# A helical minibinder against a DUF3127 domain-containing protein

The surface covered by the binder was a set of β-strands and a glycine-rich loop on a DUF3127 domain-containing protein from Bacteroidota. Aromatic side chains lay there among acidic and basic ones. The binder was a helical miniprotein of 88 residues.

Target sequence: MSTEITGKVVKILPEQKGQGKNGTWVKQEFVIETMDQYPKKACFSAWGDKTAAIKQLITGDEITVSFNIESREYNERWYTDLRAWKIVKGSQTTSSPNINDAPPLSENDIPPEEESSDLPF

Starting binder: SLSDAEYLRESKEYMDRGFREAEGIRDPEEVRERYSEIFGAAMDRLQMGFRPEGLKNAKNRGRLYRIKSDGYDYYMDKLNEKLRRLAQ

Co-folded model of the target and the binder:
């Protein structure tokens, strides 16, 4: 299942490393915040070579994260992991909202009324 | 509440289920990707078993580190075994 989310990087946690007899393992986590009316934070983990992209992130970067969701039950409570497998800098695929770009502007509708705005409307 | 050996056993069982589900994969790069993903999921799952209060304790953090390292060794052994079979 392919799931993506776009947000700003708000925290990059320290890389975790350990050594076994057959080599080293590495994990790193990072947190983004969504940019909608009610921002929410999401913490992602990445393992192994997937941590390379995290090294290029800076707090404040806008990124789109592709991730897998897995939940498990423990002591009758459910816990959810978000595991990142791809990170792309910048706004996601709607960087050029192709056909939708043209129409809304054709009509002044932008809001007939900001002036009267707003809200939820 | 679980011993280190029990946590490791659960992690190995979790990974084994994932490796069985991935048995049909023949592309070595896809195998590496899938096995790495299984390992990461198993370790994140393991960490959830150490409730947040438990992880304030340095002894428990050391236990988790050692169990992760043993789980990594198991995962690497299974990955290399699979890749060797594909090379035949």
């Amino acid at each position: 299942m392919s799931t993506e989310i776009t947000g700003k990087v708000v925290k990059i946690l320290p890389e975790q490393k350990g050594q076994g007899k057959n080599g080293t393992w590495v994990k790193q986590e990072f947190v983004i915040e969504t940019m909608d009316q009610y921002p929410k934070k999401a913490c992602f983990s990445a393992w192994g070579d997937k941590t390379a992209a995290i090294k290029q992130l800076i707090t404040g970067d806008e990124i789109t994260v592709s991730f897998n969701i897995e939940s498990r039950e423990y002591n009758e409570r459910w816990y959810t992991d978000l595991r990142a497998w791809k990170i792309v800098k910048g706004s996601q695929t709607t960087s050029s909202p192709n056909i939708n770009d043209a129409p809304p502007l054709s009509e002044n509708d932008i809001p007939p009324e900001e002036e009267s705005s707003d809200l939820p409307f | 509440s679980l011993s280190d050996a029990e946590y490791l056993r659960e992690s190995k069982e979790y990974m084994d289920r994932g490796f069985r589900e991935a048995e049909g994969i023949r592309d070595p790069e896809e195998v590496r990707e899938r096995y790495s993903e299984i390992f990461g999921a198993a370790m994140d799952r393991l960490q959830m078993g150490f409730r947040p209060e438990g992880l304030k304790n340095a002894k428990n953090r050391g236990r988790l580190y050692r169990i992760k390292s043993d789980g990594y060794d198991y995962y690497m052994d299974k990955l290399n075994e699979k890749l060797r079979r594909l090379a035949q």

All structures and changes in binding described here were predicted by computation, and none was measured. Each design was made from the best one so far, the incumbent, and compared with it. The first incumbent was the starting binder, which could not be placed on the target with confidence. Target residues are identified as such, and all others belong to the binder.

## p.Arg51Leu and p.Tyr72Leu

For the p.Arg51Leu and p.Tyr72Leu design, binding was expected to be weaker than the incumbent's. Leucine removed a positive charge from helix 2 and an aromatic ring from helix 3. Neither binder had a reliable placement, so contacts could not explain the decline.

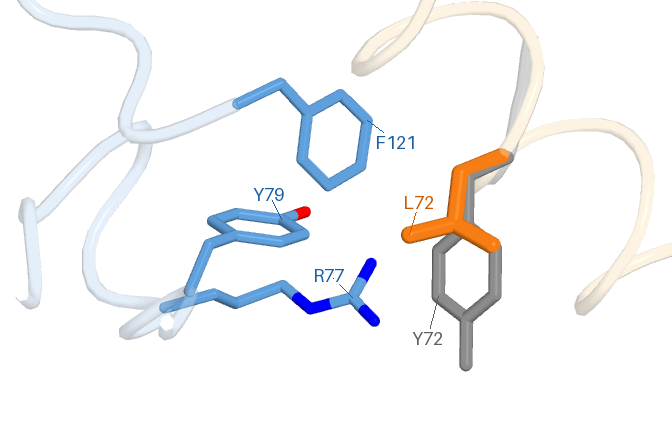
The p.Tyr72Leu change near target Arg77, Tyr79 and Phe121, with the old side chain gray, the new one orange and target residues blue. In every panel, a dashed line is a polar contact in that particular model; only those that persist from model to model count as bonds in the text.

## p.Asp73Pro

Placed in the incumbent, p.Asp73Pro seemed unfavorable to predicted binding. The binder's position remained uncertain. Proline lacks a backbone amide hydrogen and may have disturbed helix 3, but no contacts were available to support that inference.

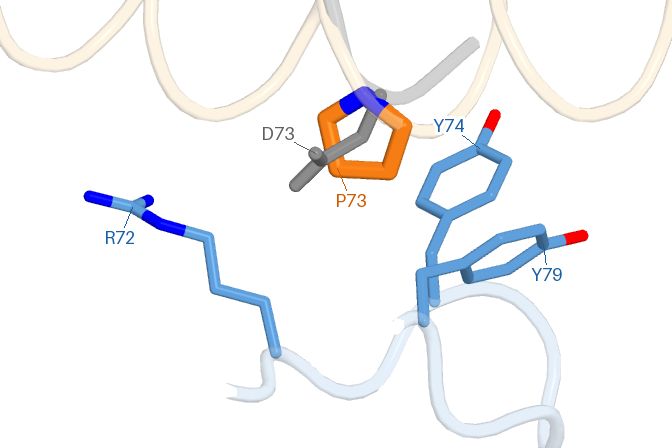
The p.Asp73Pro change with target Arg72, Tyr74 and Tyr79.

## p.Glu37Asp and p.Pro52Val

The binder bearing p.Glu37Asp and p.Pro52Val was predicted to hold the target far better than the incumbent, and replaced it. A well-defined complex now emerged. In helix 2, Asp37 formed a hydrogen bond to target Asn68 and a salt bridge with target Arg83, while Val52 lay against target Tyr74 and Tyr79. The shorter acid may have fitted its partners better, and replacing proline may have regularized the helix while offering the rings a nonpolar surface. The two contributions could not be separated.

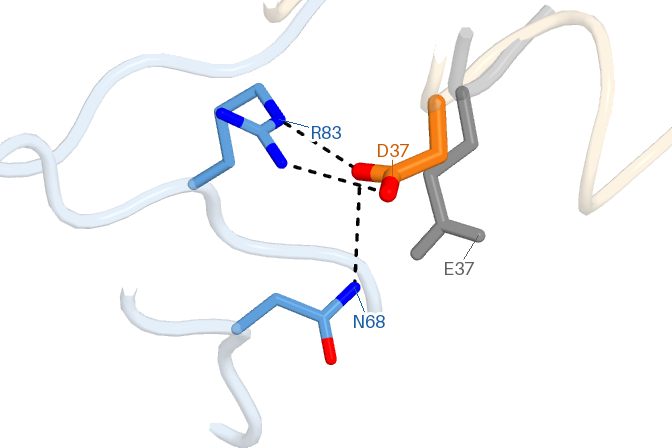
The p.Glu37Asp change with target Asn68 and Arg83.

## p.Arg45Met and p.Asp73Glu

With p.Arg45Met and p.Asp73Glu, predicted binding deteriorated sharply, and the complex lost its definition. Arg45, in helix 2, had rested against target Arg72 despite their like charges. Asp73 had nestled against target Gly20 and Lys21 and hydrogen-bonded to the backbone of target Lys21 and Asn22. Glutamate kept the charge but may have been too long for this loop, although the methionine could also have been responsible.

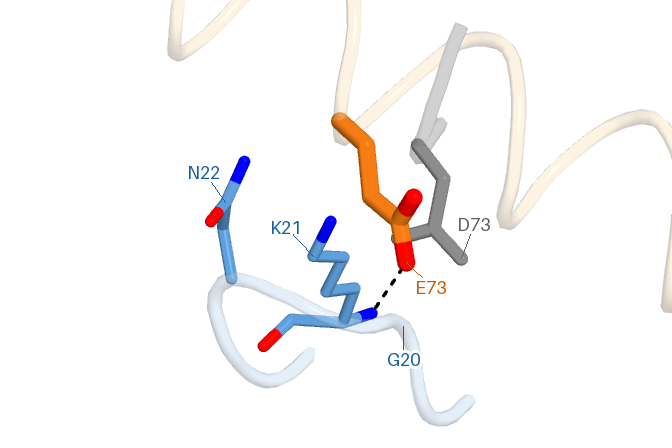
The p.Asp73Glu change with target Gly20, Lys21 and Asn22.

## p.Ala41Ser and p.Gly49Arg

The model suggested that p.Ala41Ser and p.Gly49Arg enhanced recognition of the target, and both were carried forward. In helix 2, Ala41 had only grazed target Glu70, Arg72 and Arg83, whereas Ser41 hydrogen-bonded to the first two. Arg49 lay along target Tyr74, which glycine had scarcely reached. Each change plausibly filled an underused position. Nearby, Asp44 gained a salt bridge with target Arg83 and lost a hydrogen bond to target Ser45.

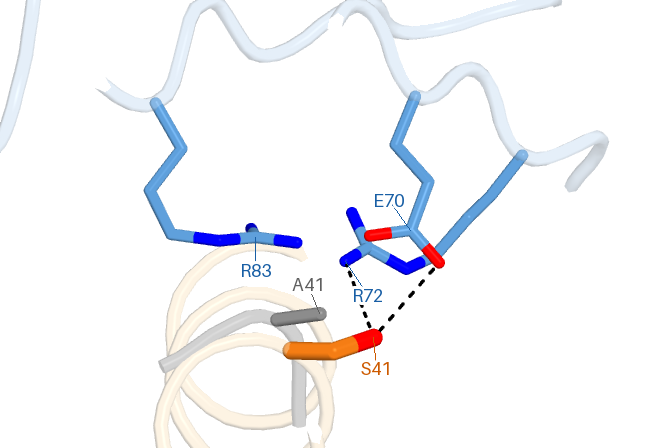
The p.Ala41Ser change with target Glu70, Arg72 and Arg83.

## p.Gly40Glu and p.Asp44Phe

For the design with p.Gly40Glu and p.Asp44Phe, binding was expected to be far weaker than the incumbent's. Asp44 had bridged target Lys27 and Arg83 and hydrogen-bonded to target Trp47. The binder shifted, with Phe44 meeting target Arg72, Tyr74 and Tyr79 instead. Glu40, replacing a glycine with little contact, paired with target Arg72 and Arg83 but approached the like charge of target Glu70. The new contacts apparently did not make up for the disrupted polar network of helix 2.

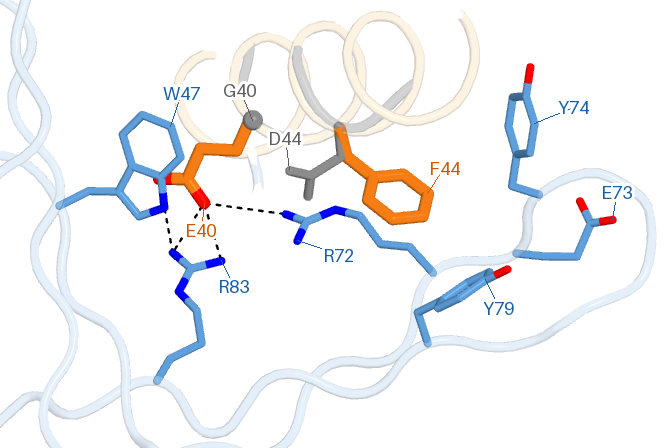
The p.Asp44Phe and p.Gly40Glu changes with target Trp47, Arg72, Tyr74, Tyr79 and Arg83.

## p.Arg45Ser and p.Ser69Trp

Together, p.Arg45Ser and p.Ser69Trp appeared highly unfavorable to modelled binding, and no dependable placement remained. Ser69, in helix 3, had hydrogen-bonded to target Trp25 and the backbone of target Gln19, a close fit that tryptophan probably could not enter. Serine at position 45 also lacked the length with which arginine had covered target Arg72.

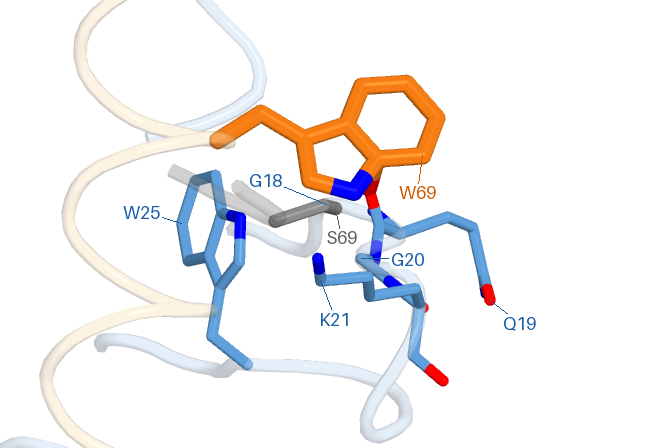
The p.Ser69Trp change with target Gln19, Gly20 and Trp25.

## p.Gln47Phe

The binder bearing p.Gln47Phe was predicted to hold the target far less well than the incumbent, and its position became uncertain. Gln47, in helix 2, had hydrogen-bonded to target Lys27. Phenylalanine could not keep that bond, and its ring seemed poorly accommodated among the neighboring side chains of this design.

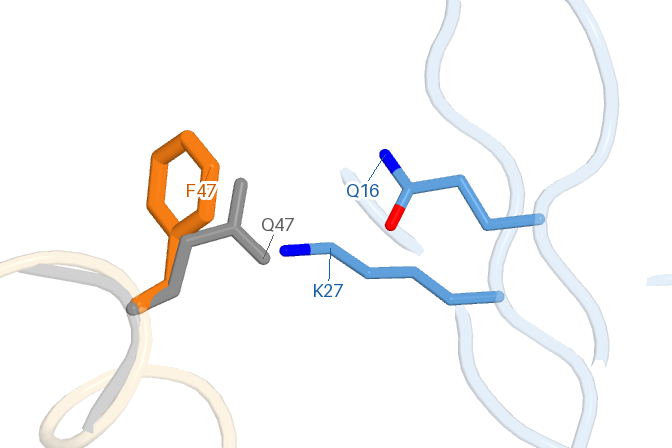
The p.Gln47Phe change with target Gln16 and Lys27.

## p.Lys56Tyr

With p.Lys56Tyr, predicted binding improved, and this design became the incumbent. Lys56, in the loop between helices 2 and 3, had no lasting partner. Tyrosine lay against Pro111 in the target's C-terminal stretch, and Met76 regained a contact with target Asn22. Aromatic rings pair well with proline, which may have contributed to the gain.

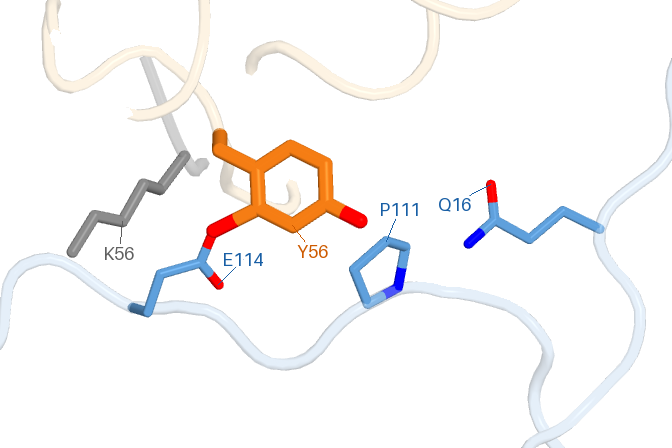
The p.Lys56Tyr change with target Gln16, Pro111 and Glu114.

## p.Tyr14Ile and p.Arg61Leu

The model suggested that p.Tyr14Ile and p.Arg61Leu scarcely affected recognition, and the incumbent stayed. Tyr14, in helix 1, had hydrogen-bonded to target Glu70, and Arg61, in helix 3, had formed a salt bridge with target Asp109. Neither replacement kept a steady contact. Both interactions thus seemed dispensable, perhaps because water competed well for these polar groups.

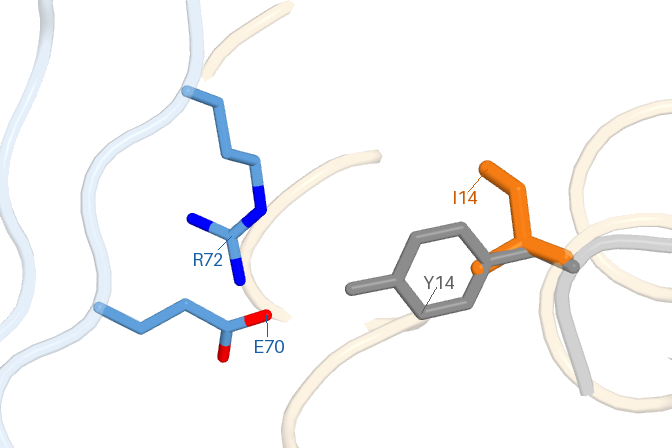
The p.Tyr14Ile change with target Glu70 and Arg72.

## p.Asp37Gly and p.Ala58Glu

For the p.Asp37Gly and p.Ala58Glu design, the expected binding was much weaker than the incumbent's. Glycine gave up the salt bridge with target Arg83. In helix 3, Ala58 had brushed target Ile110, and glutamate found no stable partner. The binder shifted, and Asp44 and Arg45 lost their packing against target Asp81 and Arg72, respectively. The missing salt bridge was a likely cause, though a more flexible helix or the added charge could have contributed.

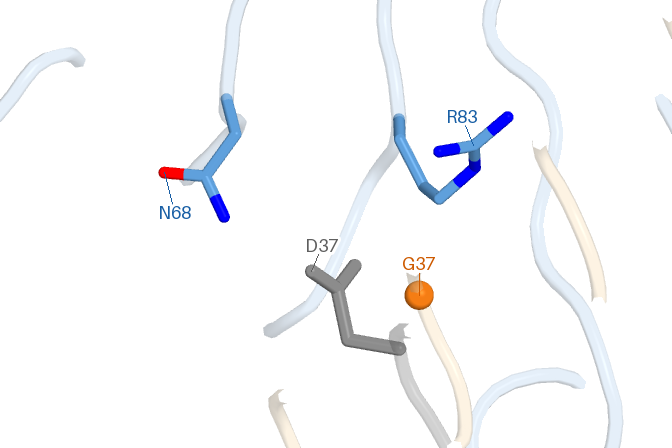
The p.Asp37Gly change with target Asn68 and Arg83.

## p.Arg49Trp and p.Met76Tyr

Introduced into the incumbent, p.Arg49Trp and p.Met76Tyr seemed very unfavorable to predicted binding, leaving no well-defined complex. Arg49 had lain against target Tyr74, and Met76, in helix 3, against target Asn22. Both flexible chains became rigid rings, either of which may have been unable to follow the target's contour.

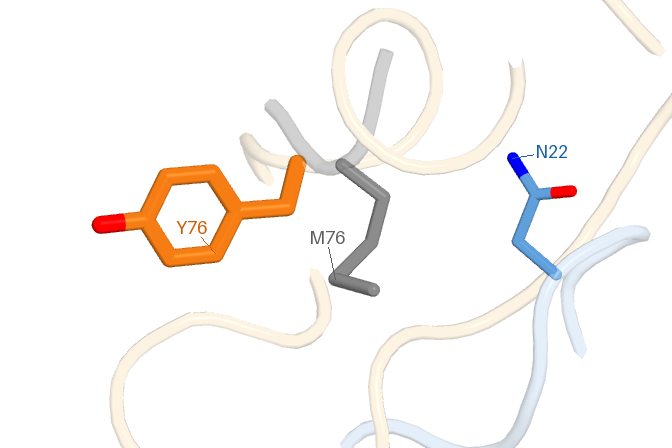
The p.Met76Tyr change with target Asn22.

## p.Asp73Ile

The binder bearing p.Asp73Ile was computed to hold the target far more poorly than the incumbent, with no reliable placement. Isoleucine could not reproduce the aspartate's hydrogen bonds to the backbone of target Lys21 and Asn22. This single change showed that the position mattered, and suggested that the loop needed a compact hydrogen-bond acceptor.

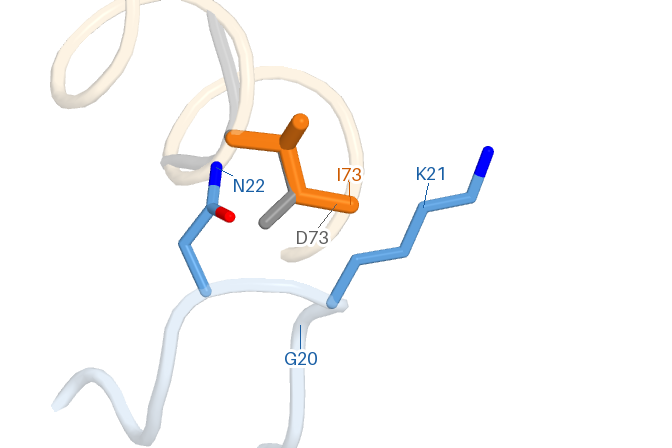
The p.Asp73Ile change with target Gly20, Lys21 and Asn22.

## p.Met48Arg

With p.Met48Arg, modelled binding declined relative to the incumbent. Met48, in helix 2, had fitted against target Arg72, Tyr74 and Tyr79. Arginine kept only the last of these and formed a salt bridge with target Asp81 as the binder shifted. The new ion pair was apparently worth less than the packing it displaced.

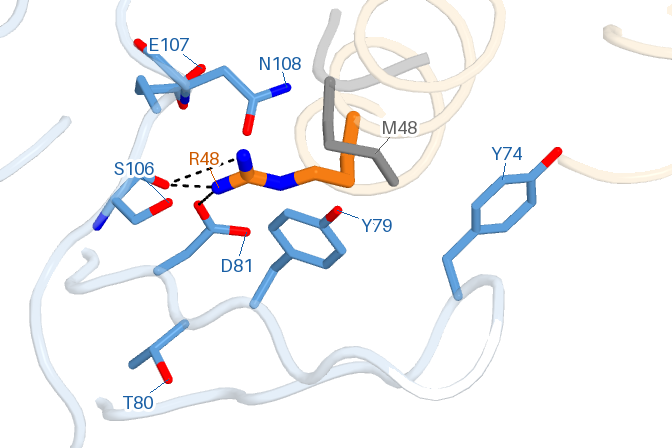
The p.Met48Arg change with target Tyr74, Tyr79 and Asp81.

## p.Tyr56Trp and p.Met76Phe

The model suggested that p.Tyr56Trp and p.Met76Phe severely hindered recognition, and the binder's position was no longer clear. The changes put larger groups where Tyr56 had met target Pro111 and Met76 had met target Asn22. Both designs with a ring at position 76 fared badly, consistent with crowding at the target's loop, but each carried a second change.

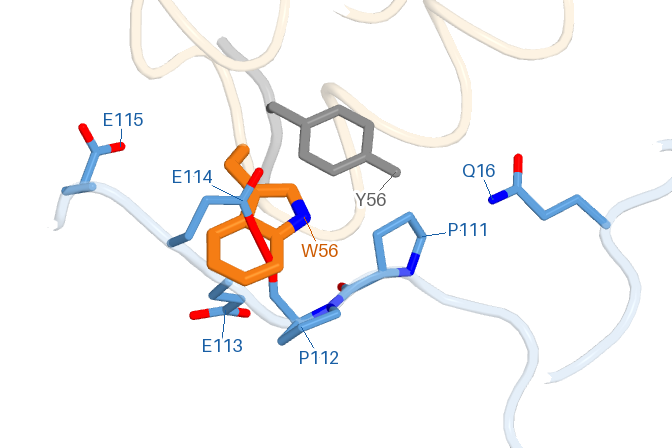
The p.Tyr56Trp change with target Gln16, Pro111 and Glu114.

## p.Met48Val and p.Arg51Trp

For the design with p.Met48Val and p.Arg51Trp, binding was expected to fall far below the incumbent's, and no trustworthy complex resulted. Valine was nonpolar but probably too short to span target Arg72, Tyr74 and Tyr79 as methionine had. Arg51 had made only glancing contact with target Glu114, but the bulk of tryptophan could also have interfered.

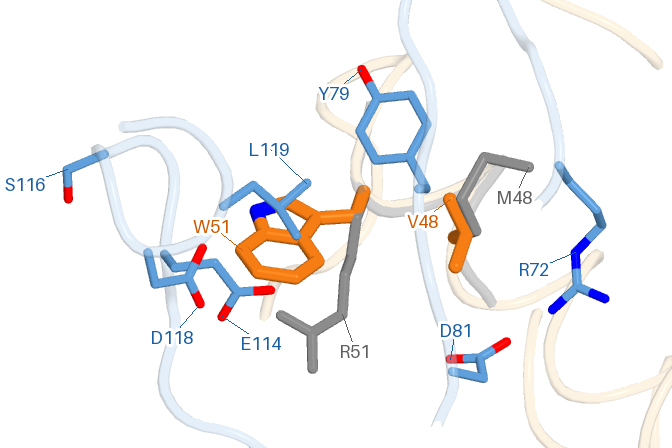
The p.Arg51Trp and p.Met48Val changes with target Arg72, Tyr79, Asp81 and Glu114.

## p.Gln47Phe and p.Lys68Val

In combination, p.Gln47Phe and p.Lys68Val appeared favorable to predicted binding, and both were kept. Gln47 by now made only slight contact with target Gln16 and Lys27, whereas Phe47 pressed against target Lys27 and Trp47. In helix 3, Val68 retained the lysine's packing on target Trp25 and Trp47 without placing a positive charge beside target Lys27. Arg51 gained a salt bridge with target Glu29, and Tyr65 a hydrogen bond to target Gln16.

The same phenylalanine had fared very badly alone. The smaller, neutral valine may have made room for it, although Tyr56 had also been introduced in the meantime.

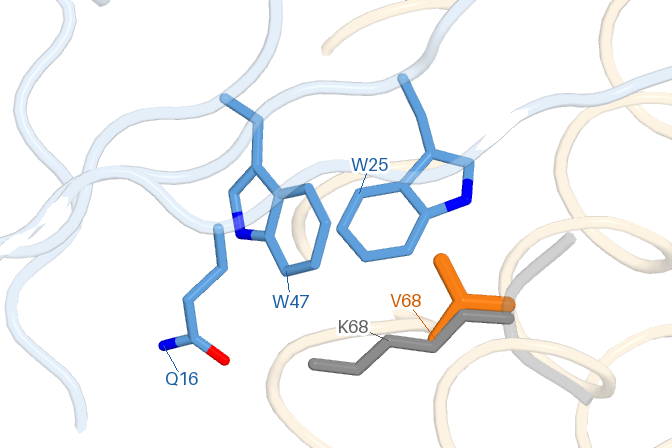
The p.Lys68Val change with target Gln16, Trp25 and Trp47.

## p.Val68Lys and p.Tyr72Gln

The binder bearing p.Val68Lys and p.Tyr72Gln was predicted to hold the target much less well than the incumbent, and could not be placed reliably. Lysine returned to the position where valine had covered the target's two tryptophans, recreating the earlier pairing of Lys68 with Phe47. Glutamine removed the ring that had lain across target Gly23, Thr24 and Trp25. Either change could have undone the fit of helix 3.

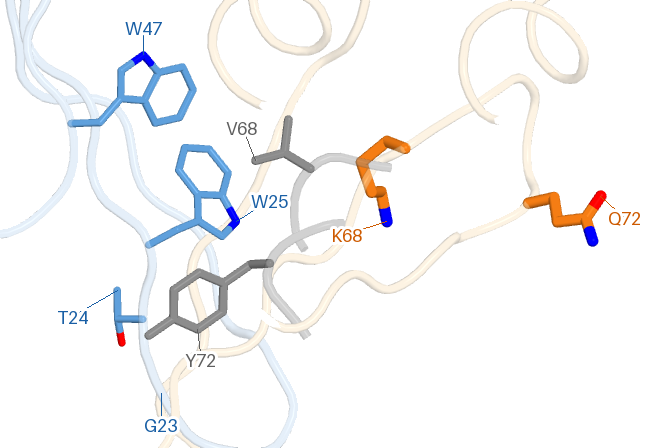
The p.Tyr72Gln and p.Val68Lys changes with target Gly23, Thr24, Trp25 and Trp47.

## p.Tyr14Phe

With p.Tyr14Phe, predicted binding persisted essentially unchanged, and the incumbent was retained. Without its hydroxyl, the ring only brushed target Glu70. Ser41 also lost its hydrogen bonds to target Arg72, while Asp44 regained packing against target Trp47. As with isoleucine, the hydrogen bond from position 14 seemed to add little.

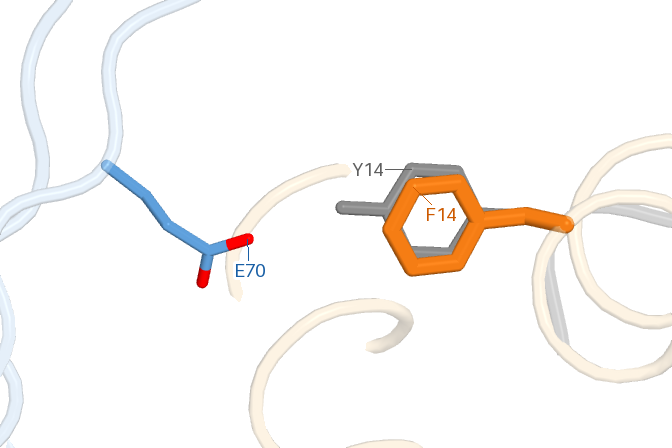
The p.Tyr14Phe change with target Glu70.

## The final design

The best design carried p.Glu37Asp, p.Ala41Ser, p.Gln47Phe, p.Gly49Arg, p.Pro52Val, p.Lys56Tyr and p.Lys68Val. It was predicted to bind far better than the starting binder, through a confidently modelled interface. Here Tyr56 hydrogen-bonded to target Gln16, so its earlier contact with target Pro111 may not have been essential.

Final binder: SLSDAEYLRESKEYMDRGFREAEGIRDPEEVRERYSDIFGSAMDRLFMRFRVEGLYNAKNRGRLYRIVSDGYDYYMDKLNEKLRRLAQ

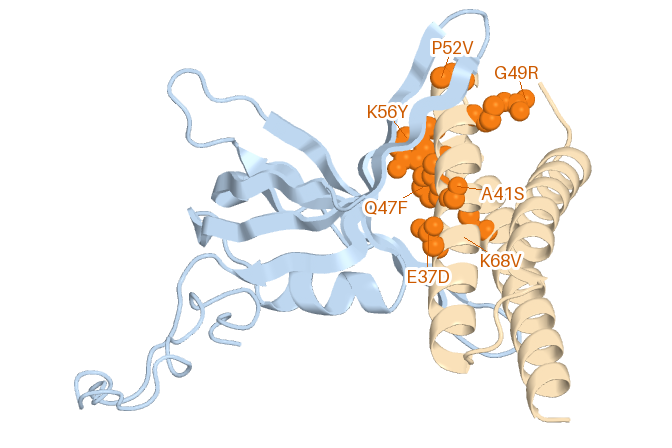
The final complex, with the target pale blue, the binder pale orange and the side chains that differ from the start as orange spheres.

## What the target asked of a binder

The predictions favored nonpolar cover for two aromatic patches. Target Tyr74 and Tyr79 suited a long, uncharged Met48 and a compact Val52, with Arg49 alongside. Target Trp25 and Trp47 were covered by Val68 together with Phe47, Tyr65 and Tyr72, and the ring at position 47 was favored only with valine at 68. Tyrosine was also preferred to lysine at position 56.

Short polar side chains occupied the other main sites. Asp37 and Asp44 met target Arg83, Asp44 also met target Lys27, and Ser41 lay by target Glu70 and Arg72. Ser69 and Asp73 bonded to the backbone in and beside the target's glycine-rich loop. Of these, only Asp73 was tested by single changes. Positions 14 and 61 tolerated the loss of their polar contacts.

The predictions argued against isoleucine at position 73, arginine at 48 and lysine at 68 alongside Phe47. Less certainly, since the changes came in pairs, they disfavored proline at 52, the loss of the acid at 37 or 44, the replacement of Arg45 or Tyr72, and large rings at 49, 69 or 76.